# Nanobody mutations at the surface of C-X-C motif chemokine 2

The site on C-X-C motif chemokine 2 posed a mixed chemical problem. A binder had to cover nonpolar side chains from the target's strands and helix, while also satisfying opposite charges on that helix and a polar tail beyond it. Mutations in a 113-residue nanobody were tried in turn, each trial being compared with the running best. All structures and outcomes were computed, and none was checked by experiment.

Target sequence: MARATLSAAPSNPRLLRVALLLLLLVAASRRAAGAPLATELRCQCLQTLQGIHLKNIQSVKVKSPGPHCAQTEVIATLKNGQKACLNPASPMVKKIIEKMLKNGKSN

Starting nanobody: DVQLVESGGGLVQPGGSLRLSCAASESISSFFLMAWYRQGPGEQRELVAVIYDDGSTRYADSVKGRFTISRDNAKNMVYLLMSNLRPEDTAVYYCNRGEYAPWGQGTQVTVSS

Structure prediction before any mutation:
């Protein structure tokens, strides 16, 4: 009777195995559930262009996926100081990136 | 930051082949592009080849048809297979992940008879 009041320790070996598996699943889910609520996924680019004229571009930045955005972002800084988001999948945008890589300086 | 280590350079005769390797310290599967550059004696660094995350590739005209860029995401490796090498391919070769990234030390390729 005293053993039956210990709800997490069944006397049946089959139930013990199930209880241990459930405890392991709870422990694993607590690690995953501990992720901070404060993270909001925010991509900088809400919309993208398929291209812009090269003469208007001063520089291009490629941002890798990260905690705040699961997508690659390609952000052009225009010579007038404005920023434009470019579609990374666009063949024209890839050509723009390649020309910037050829003309740009390495860090 | 990701670290990139180039290797596989050496001395090779004209017409020979060589495979360069670029090992990354982090997963490359999320990188939008990887590229090989080269810098010959007294020259500026030039773009040689690009491979994008979708597998598409681009080459400088001077190496098109002779060089092949590839990537192995499981091994975190980028390769440059160089065939039919010429003396003008002599350079230090660098891999890089795009416009903004630290340069490695590179790997020397010397094509000489």
């Amino acid at each position: 009777m005293a053993r039956a009041t210990l709800s997490a320790a069944p006397s049946n070996p089959r139930l013990l195995r199930v209880a241990l598996l459930l405890l392991l699943l709870v422990a694993a889910s607590r690690r995953a559930a501990g992720a901070p609520l404060a993270t909001e996924l925010r991509c900088q680019c809400l919309q993208t262009l398929q291209g812009i004229h090269l003469k208007n571009i001063q520089s291009v930045k490629v941002k890798s996926p990260g905690p705040h955005c699961a997508q690659t972002e390609v952000i052009a800084t225009l010579k007038n100081g404005q920023k434009a988001c470019l579609n990374p999948a666009s063949p024209m945008v890839k050509k723009i990136i390649e020309k910037m890589l050829k003309n740009g300086k390495s860090n | 930051d990701v670290q990139l280590v180039e290797s596989g350079g050496g001395l090779v005769q004209p017409g020979g082949s060589l495979r360069l390797s670029c090992a990354a310290s982090e997963s490359i599967s999320s990188f939008f592009l990887m590229a090989w550059y080269r810098q010959g004696p007294g020259e500026q660094r030039e773009l040689v080849a690009v491979i994008y995350d979708d597998g598409s590739t681009r080459y400088a005209d001077s190496v098109k048809g002779r060089f092949t860029i590839s990537r192995d995401n499981a091994k975190n490796m980028v390769y440059l297979l160089m065939s039919n090498l010429r003396p003008e391919d002599t350079a230090v070769y660098y891999c890089n992940r795009g416009e903004y990234a630290p340069w490695g030390q590179g790997t020397q390729v010397t094509v000489s008879s």

Numbering runs sequentially along each chain, rather than by an antibody scheme, and mutations always refer to the binder. At the start, the binder's CDR1 loop met nonpolar target residues, CDR2 met target K94 and E98, and CDR3 reached target S64 and the tail.

## Trial 1: Y52Q and E99W

Y52Q in CDR2 and E99W in CDR3 gave a large predicted loss. Binder Y52 had rested against target K94 and E98, hydrogen bonding to the K94 backbone and to E98, whereas binder E99 had only grazed target N107. The variant could not be placed reliably. Glutamine can hydrogen bond but lacks tyrosine's ring and reach, a possible cause alongside the added bulk of tryptophan.

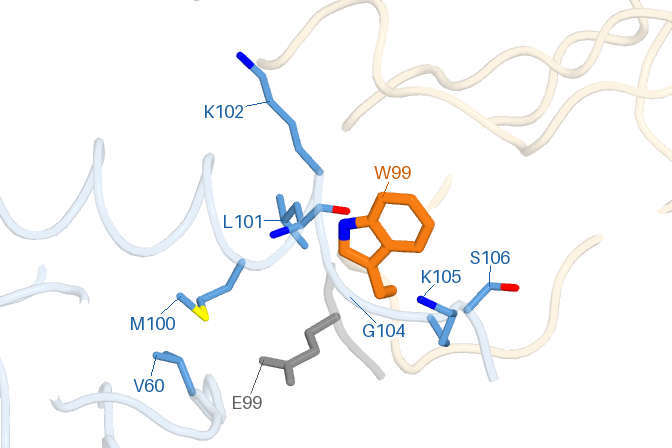
E99W is overlaid on the earlier pose near target L101, G104 and S106, with the old side chain gray, the new one orange and target residues blue. Each close-up shows one of several predicted models, with close polar atoms joined by dashes; some don't hold up in repeat predictions, and the text doesn't count them.

## Trial 2: F32L and Y52D

With F32L in CDR1 and Y52D, predicted binding was much weaker. Binder F32 had covered target V62, T72, P88 and I97, and no dependable pose emerged for the variant. Leucine preserved nonpolar character, while aspartate removed the tyrosine ring and may have put a negative charge near target E98. Their effects could not be separated here.

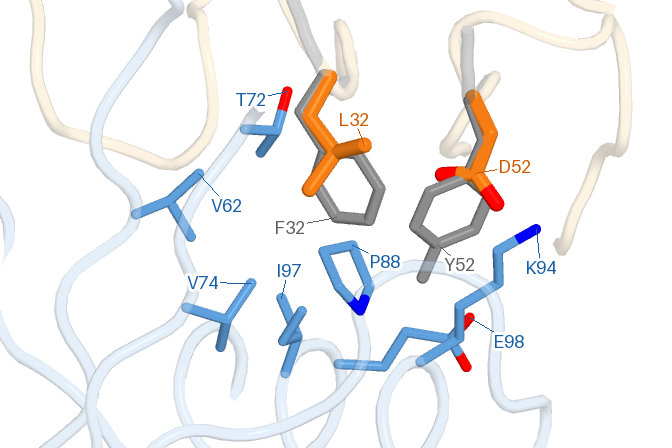
F32L and Y52D are overlaid on the earlier pose with target V62, P88, K94 and E98.

## Trial 3: Y52Q and Y100M

Y52Q combined with Y100M in CDR3 ranked far worse. Binder Y100 had lain against target N107, so the pair removed aromatic rings from both the helix contact and the tail contact. The new pose was uncertain, but the recurrence of Y52Q cast suspicion on that mutation.

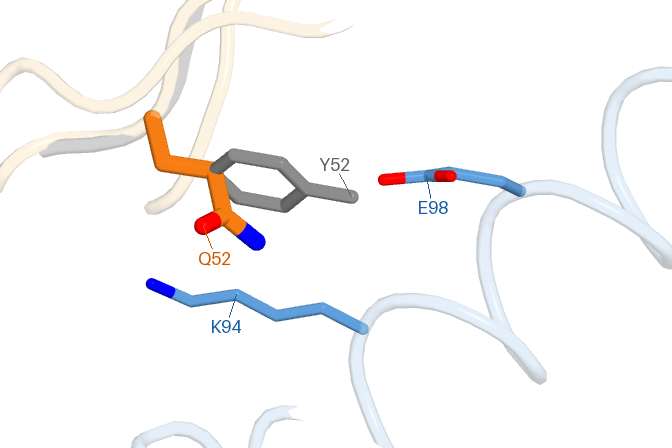
Y52Q is overlaid on the earlier pose beside target K94 and E98.

## Trial 4: S30V and R58A

S30V in CDR1 and R58A in CDR2 were predicted to weaken binding sharply. Binder S30 had only brushed target P65, but binder R58 had lain along target E98 and formed a salt bridge with it. Alanine offers neither that length nor that charge, making it the likelier cause, although no reliable pose was available to check.

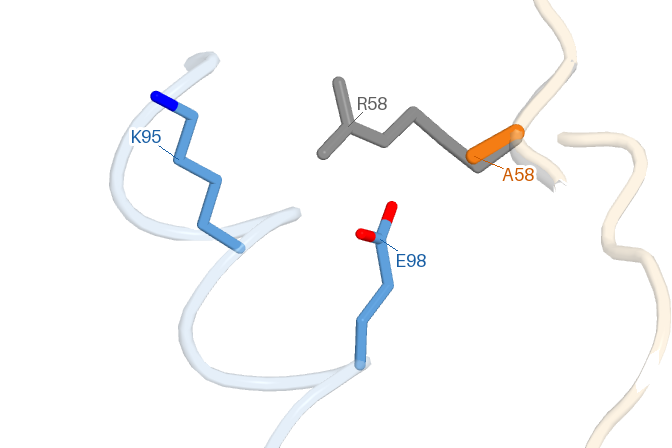
R58A is overlaid on the earlier pose near target K95 and E98.

## Trial 5: D53L and Y100I

D53L in CDR2 and Y100I produced a predicted loss. Binder D53 had made marginal contact with target T72, and leucine found no consistent partner. Isoleucine gave up the tyrosine's contact with target N107 and only skimmed S106. Neither aliphatic side chain appeared to find a nonpolar surface to bury against.

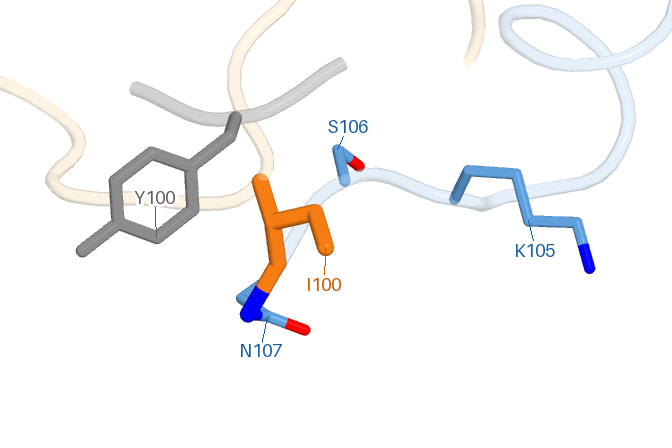
Y100I is shown with target K105, S106 and N107.

## Trial 6: F32P and R97L

Predicted binding fell steeply with F32P and the CDR3 mutation R97L. Proline offered less surface than phenylalanine for the patch around target V62 and could have constrained the loop. Leucine could not reproduce the hydrogen bond from binder R97 to target S64. With the pose unresolved, either explanation remained possible.

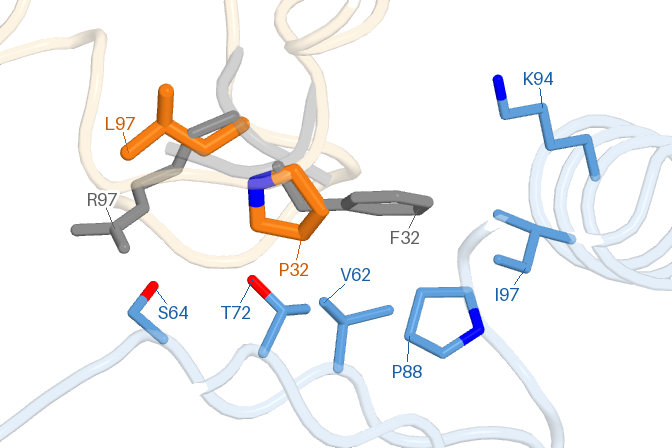
F32P and R97L are overlaid on the earlier pose with target V62, S64, T72 and P88.

## Trial 7: S30T and D54I

The pairing of S30T with D54I in CDR2 ranked far worse. Threonine added just a methyl group near target P65, whereas isoleucine removed the charge behind binder D54's salt bridge to target K94. Losing that bridge was the more plausible cause, though the variant's placement was uncertain.

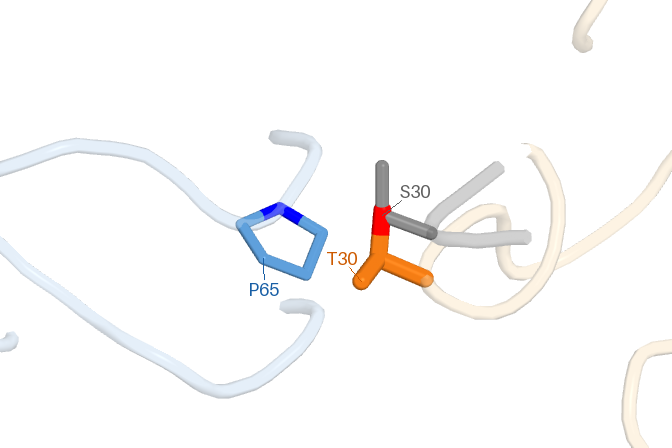
S30T is shown beside target P65.

## Trial 8: F32H and S56K

F32H and the CDR2 mutation S56K brought a large predicted loss. Histidine offered a more polar ring to the largely nonpolar patch that binder F32 had covered. Binder S56 had hydrogen bonded to target K94, which a second lysine might instead repel. No trustworthy pose distinguished these possibilities.

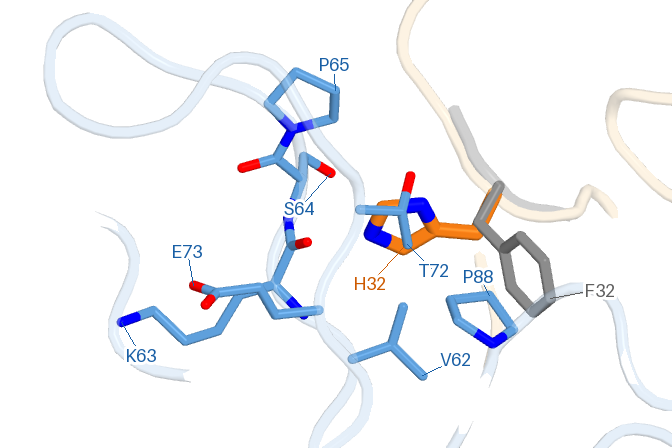
F32H is overlaid on the earlier pose near target V62, T72 and P88.

## Trial 9: G98K and E99F

With G98K and E99F, both in CDR3, predicted binding was weaker. Binder G98 had grazed target L101, and binder E99 had grazed target N107. Lysine now hydrogen bonded to the backbone of target V62, and phenylalanine settled against L101. These apparently useful contacts did not explain the loss.

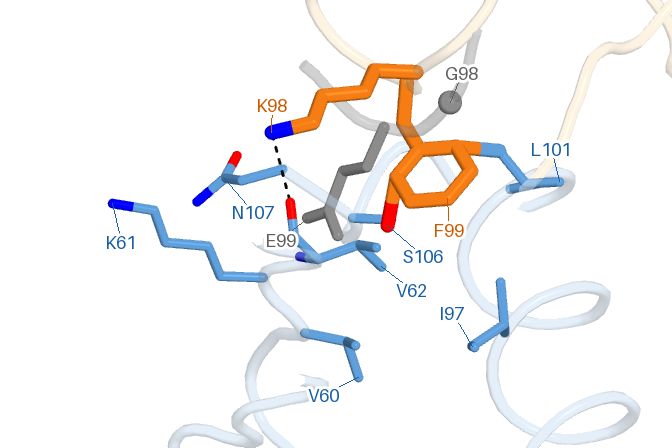
G98K and E99F are shown with target V62, L101, S106 and N107.

## Trial 10: L33Y and E99T

L33Y in CDR1 together with E99T ranked worse. Binder L33 had made a nonpolar contact with target L101, which a larger, hydroxyl-bearing ring may have suited less well. Threonine replaced a glutamate with little target contact. The variant's pose was unclear, and neither mutation was isolated.

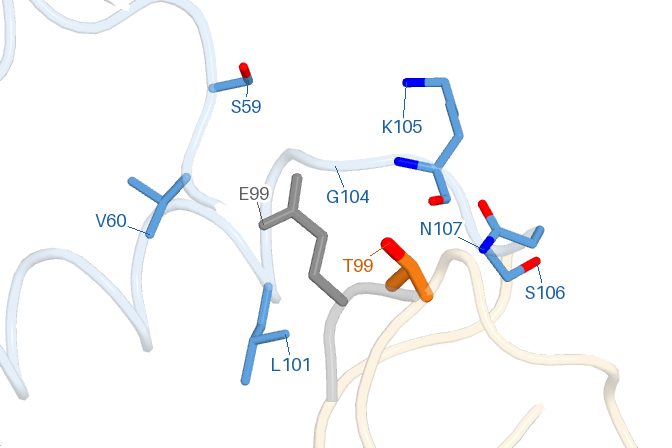
E99T is overlaid on the earlier pose near target L101, S106 and N107.

## Trial 11: F32E and E99V

F32E and E99V were predicted to weaken binding greatly. Glutamate introduced a charge where binder F32 had covered target V62, P88 and I97, and burying it there would probably be costly. Valine replaced only a faint contact with target N107, but without a credible pose its share was unknown.

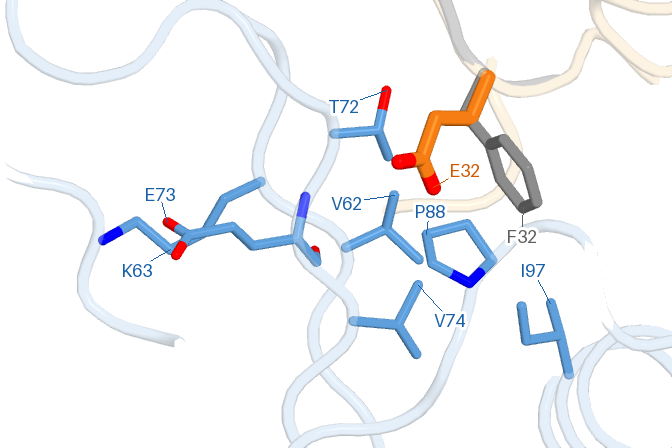
F32E is overlaid on the earlier pose among target V62, T72, P88 and I97.

## Trial 12: F32I and Y100W

For F32I with Y100W, predicted binding was far weaker, and the variant's placement was doubtful. Both mutations kept the general chemistry of the original residues. Isoleucine's branching near the backbone may have fitted the target V62 patch poorly, or tryptophan may have been too bulky beside target N107.

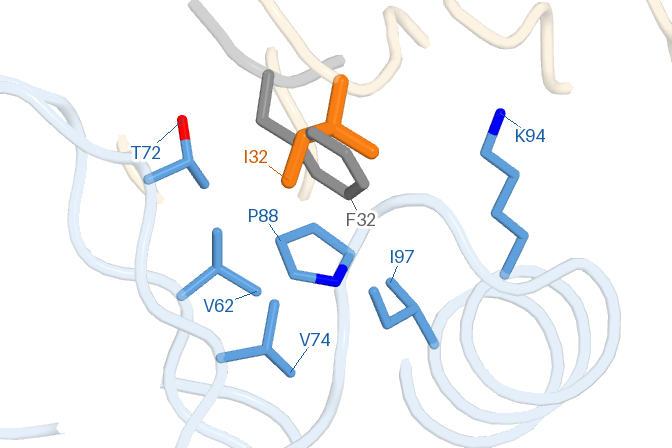
F32I is shown with target V62, T72, P88 and I97.

## Trial 13: F32M and Y52Q

F32M and Y52Q led to a large predicted loss, with no settled pose. Flexible, nonpolar methionine could in principle have covered the patch around target V62. Y52Q had now accompanied large losses with different partners, suggesting that the tyrosine's contacts with target K94 and E98 mattered and leaving methionine hard to judge.

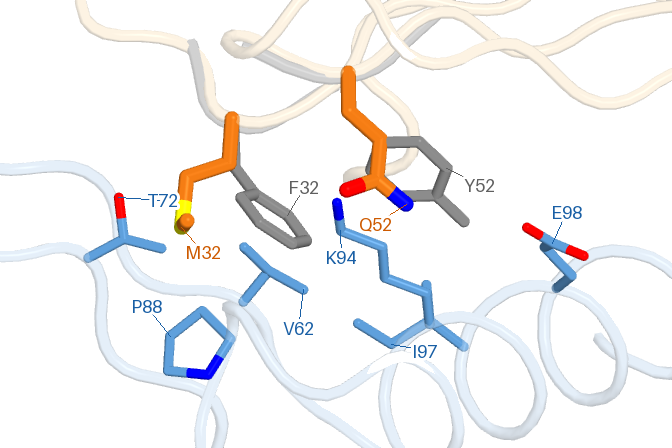
F32M and Y52Q are overlaid on the earlier pose with target V62, P88, K94 and E98.

## Trial 14: E99S and Y100K

E99S and Y100K gave a predicted gain, and both were carried forward in the new running best. Serine lightly contacted target S106 as well as N107, which the glutamate had grazed. Lysine exchanged the tyrosine's contact with N107 for a hydrogen bond to the backbone of target G104. A small hydroxyl side chain and a flexible hydrogen bond donor may have suited the polar tail, though their contributions were not separated.

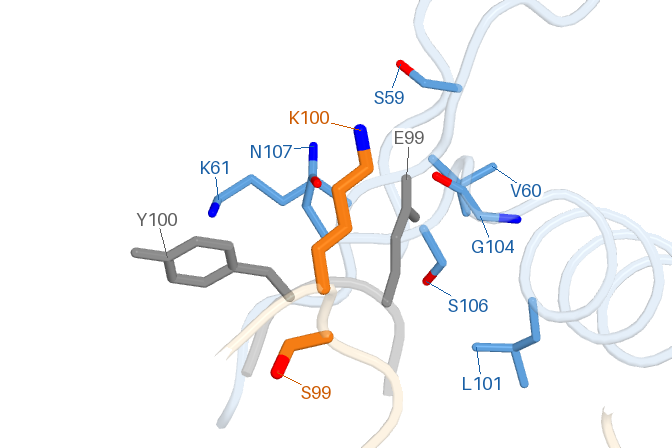
E99S and Y100K are shown with target L101, G104, S106 and N107.

## Trial 15: D54S and S99D

D54S and S99D ranked worse than the new running best. Serine at binder position 54 kept only a faint contact with target K94 in place of the salt bridge, and binder S56 also lost its hydrogen bond to that lysine. Aspartate at position 99 skimmed target V62 and N107 rather than S106 and N107. The disrupted bonding around K94 offered the clearest explanation.

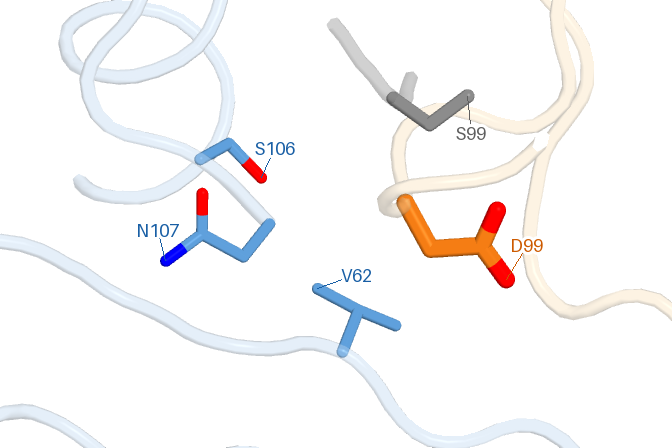
S99D is shown with target V62, S106 and N107.

## Trial 16: Y52N and R58K

With Y52N and R58K, predicted binding was much weaker. Both original residues had engaged target E98. Asparagine lacked the tyrosine's ring and length, while lysine kept the positive charge but not arginine's broad bonding group. The pose was unreliable, and the pairing left open whether lysine alone would have served.

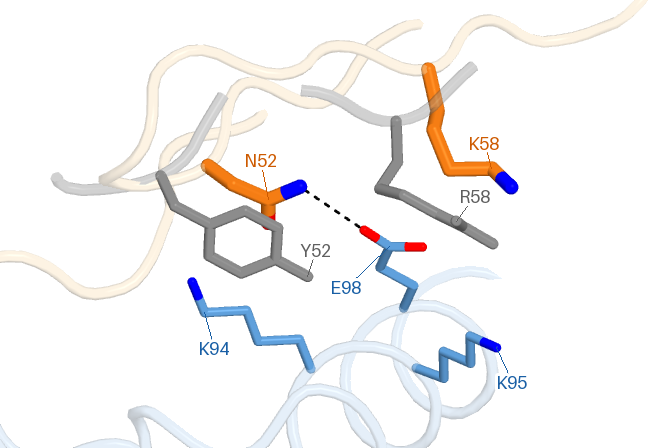
Y52N and R58K are shown with target K94, K95 and E98.

## Trial 17: Y52Q and D54W

Y52Q and D54W ranked far worse, and the variant could not be positioned with confidence. Both mutations replaced partners of target K94. Tryptophan can stack against a lysine but cannot form a salt bridge, and it apparently did not make up for the removed tyrosine and aspartate.

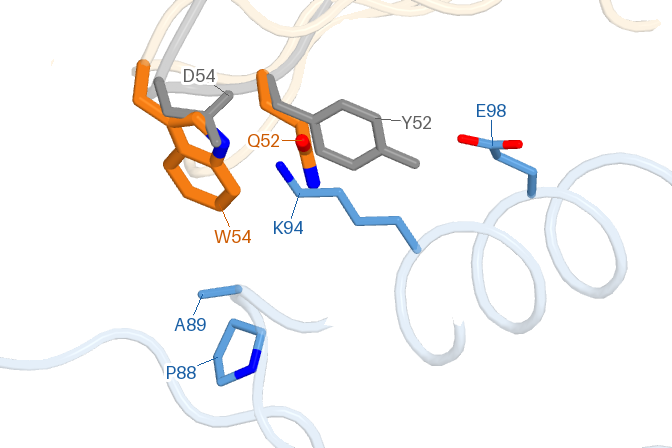
Y52Q and D54W are overlaid on the earlier pose near target P88, K94 and E98.

## Trial 18: F32L and G98L

F32L and G98L were predicted to strengthen binding, and both joined the running best. Binder L32 kept contact with target V62, T72 and P88 but no longer reached I97. Binder L98 traded the glycine's backbone hydrogen bond to target S106, present in the previous running best, for contacts with V62, L101 and N107. Binder S99 also gained contact with L101 and a hydrogen bond to S106.

Fuller coverage of the target's nonpolar surface probably helped, although neither leucine was tested alone. The tolerance of F32L here also pointed toward Y52D as the cause of the loss in trial 2.

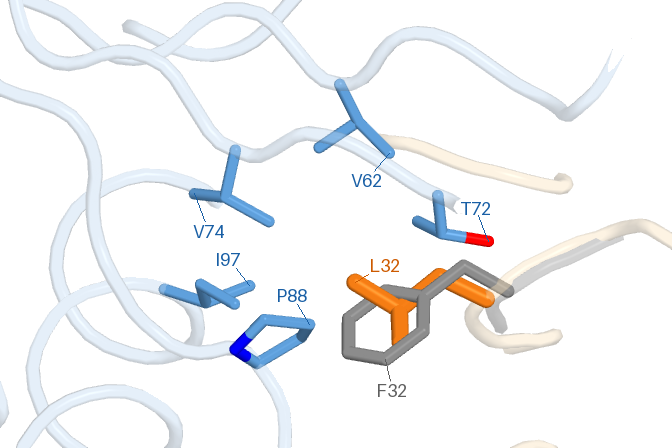
F32L is shown with target V62, T72, V74, P88 and I97.

## Trial 19: S30R and S99F

S30R and S99F caused a large predicted loss. Binder S30 had by now come to rest against target P65, whereas arginine only brushed S64, P65 and T72. Phenylalanine at position 99 lay against target L101 and G104 but lacked the serine's hydrogen bonds to the L101 backbone and to S106. Both larger residues thus seemed to give up well-fitted contacts.

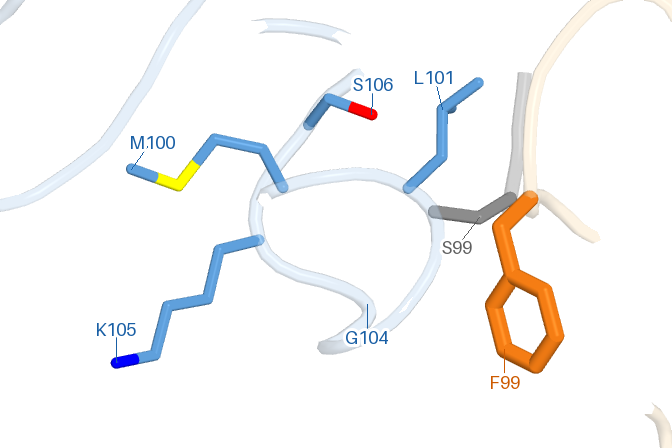
S99F is shown with target L101, G104, K105 and S106.

## The resulting design

The best design overall came from trial 18 and carried F32L, G98L, E99S and Y100K. It ranked far better than the start, and its interface was predicted with moderate confidence. In this model, binder K100 lay against target N107, without the earlier hydrogen bond to G104.

Final nanobody: DVQLVESGGGLVQPGGSLRLSCAASESISSFLLMAWYRQGPGEQRELVAVIYDDGSTRYADSVKGRFTISRDNAKNMVYLLMSNLRPEDTAVYYCNRLSKAPWGQGTQVTVSS

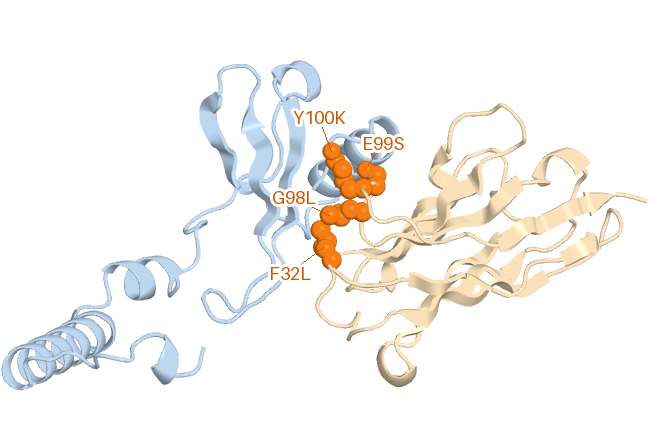
The whole final complex is shown with the target pale blue, the binder pale orange and side chains that differ from the start as orange spheres.

## What the predictions favor

Because mutations came in pairs, preferences at single positions remained inferences. At the target's charged helix, the predictions favored keeping the binder's CDR2: aromatic, hydrogen-bonding Y52 across target K94 and E98, acidic D54 and hydroxyl-bearing S56 at K94, and basic R58 at E98. Every variant that altered one of these ranked worse.

Over target V62, T72, P88 and L101, they favored leucines at binder positions 32, 33 and 98, with phenylalanine also workable at 32. Small S30 beside target P65, the hydrogen bond from R97 to target S64 and framework L47 against target K102 were retained, the last without being varied. At the tail, the preferred pair was a small, hydrogen-bonding serine at binder position 99 and a flexible lysine at 100.

The predictions argued against removing the partners of target K94 and E98, placing polar or charged residues at binder position 32, and putting a bulky aromatic ring at position 99.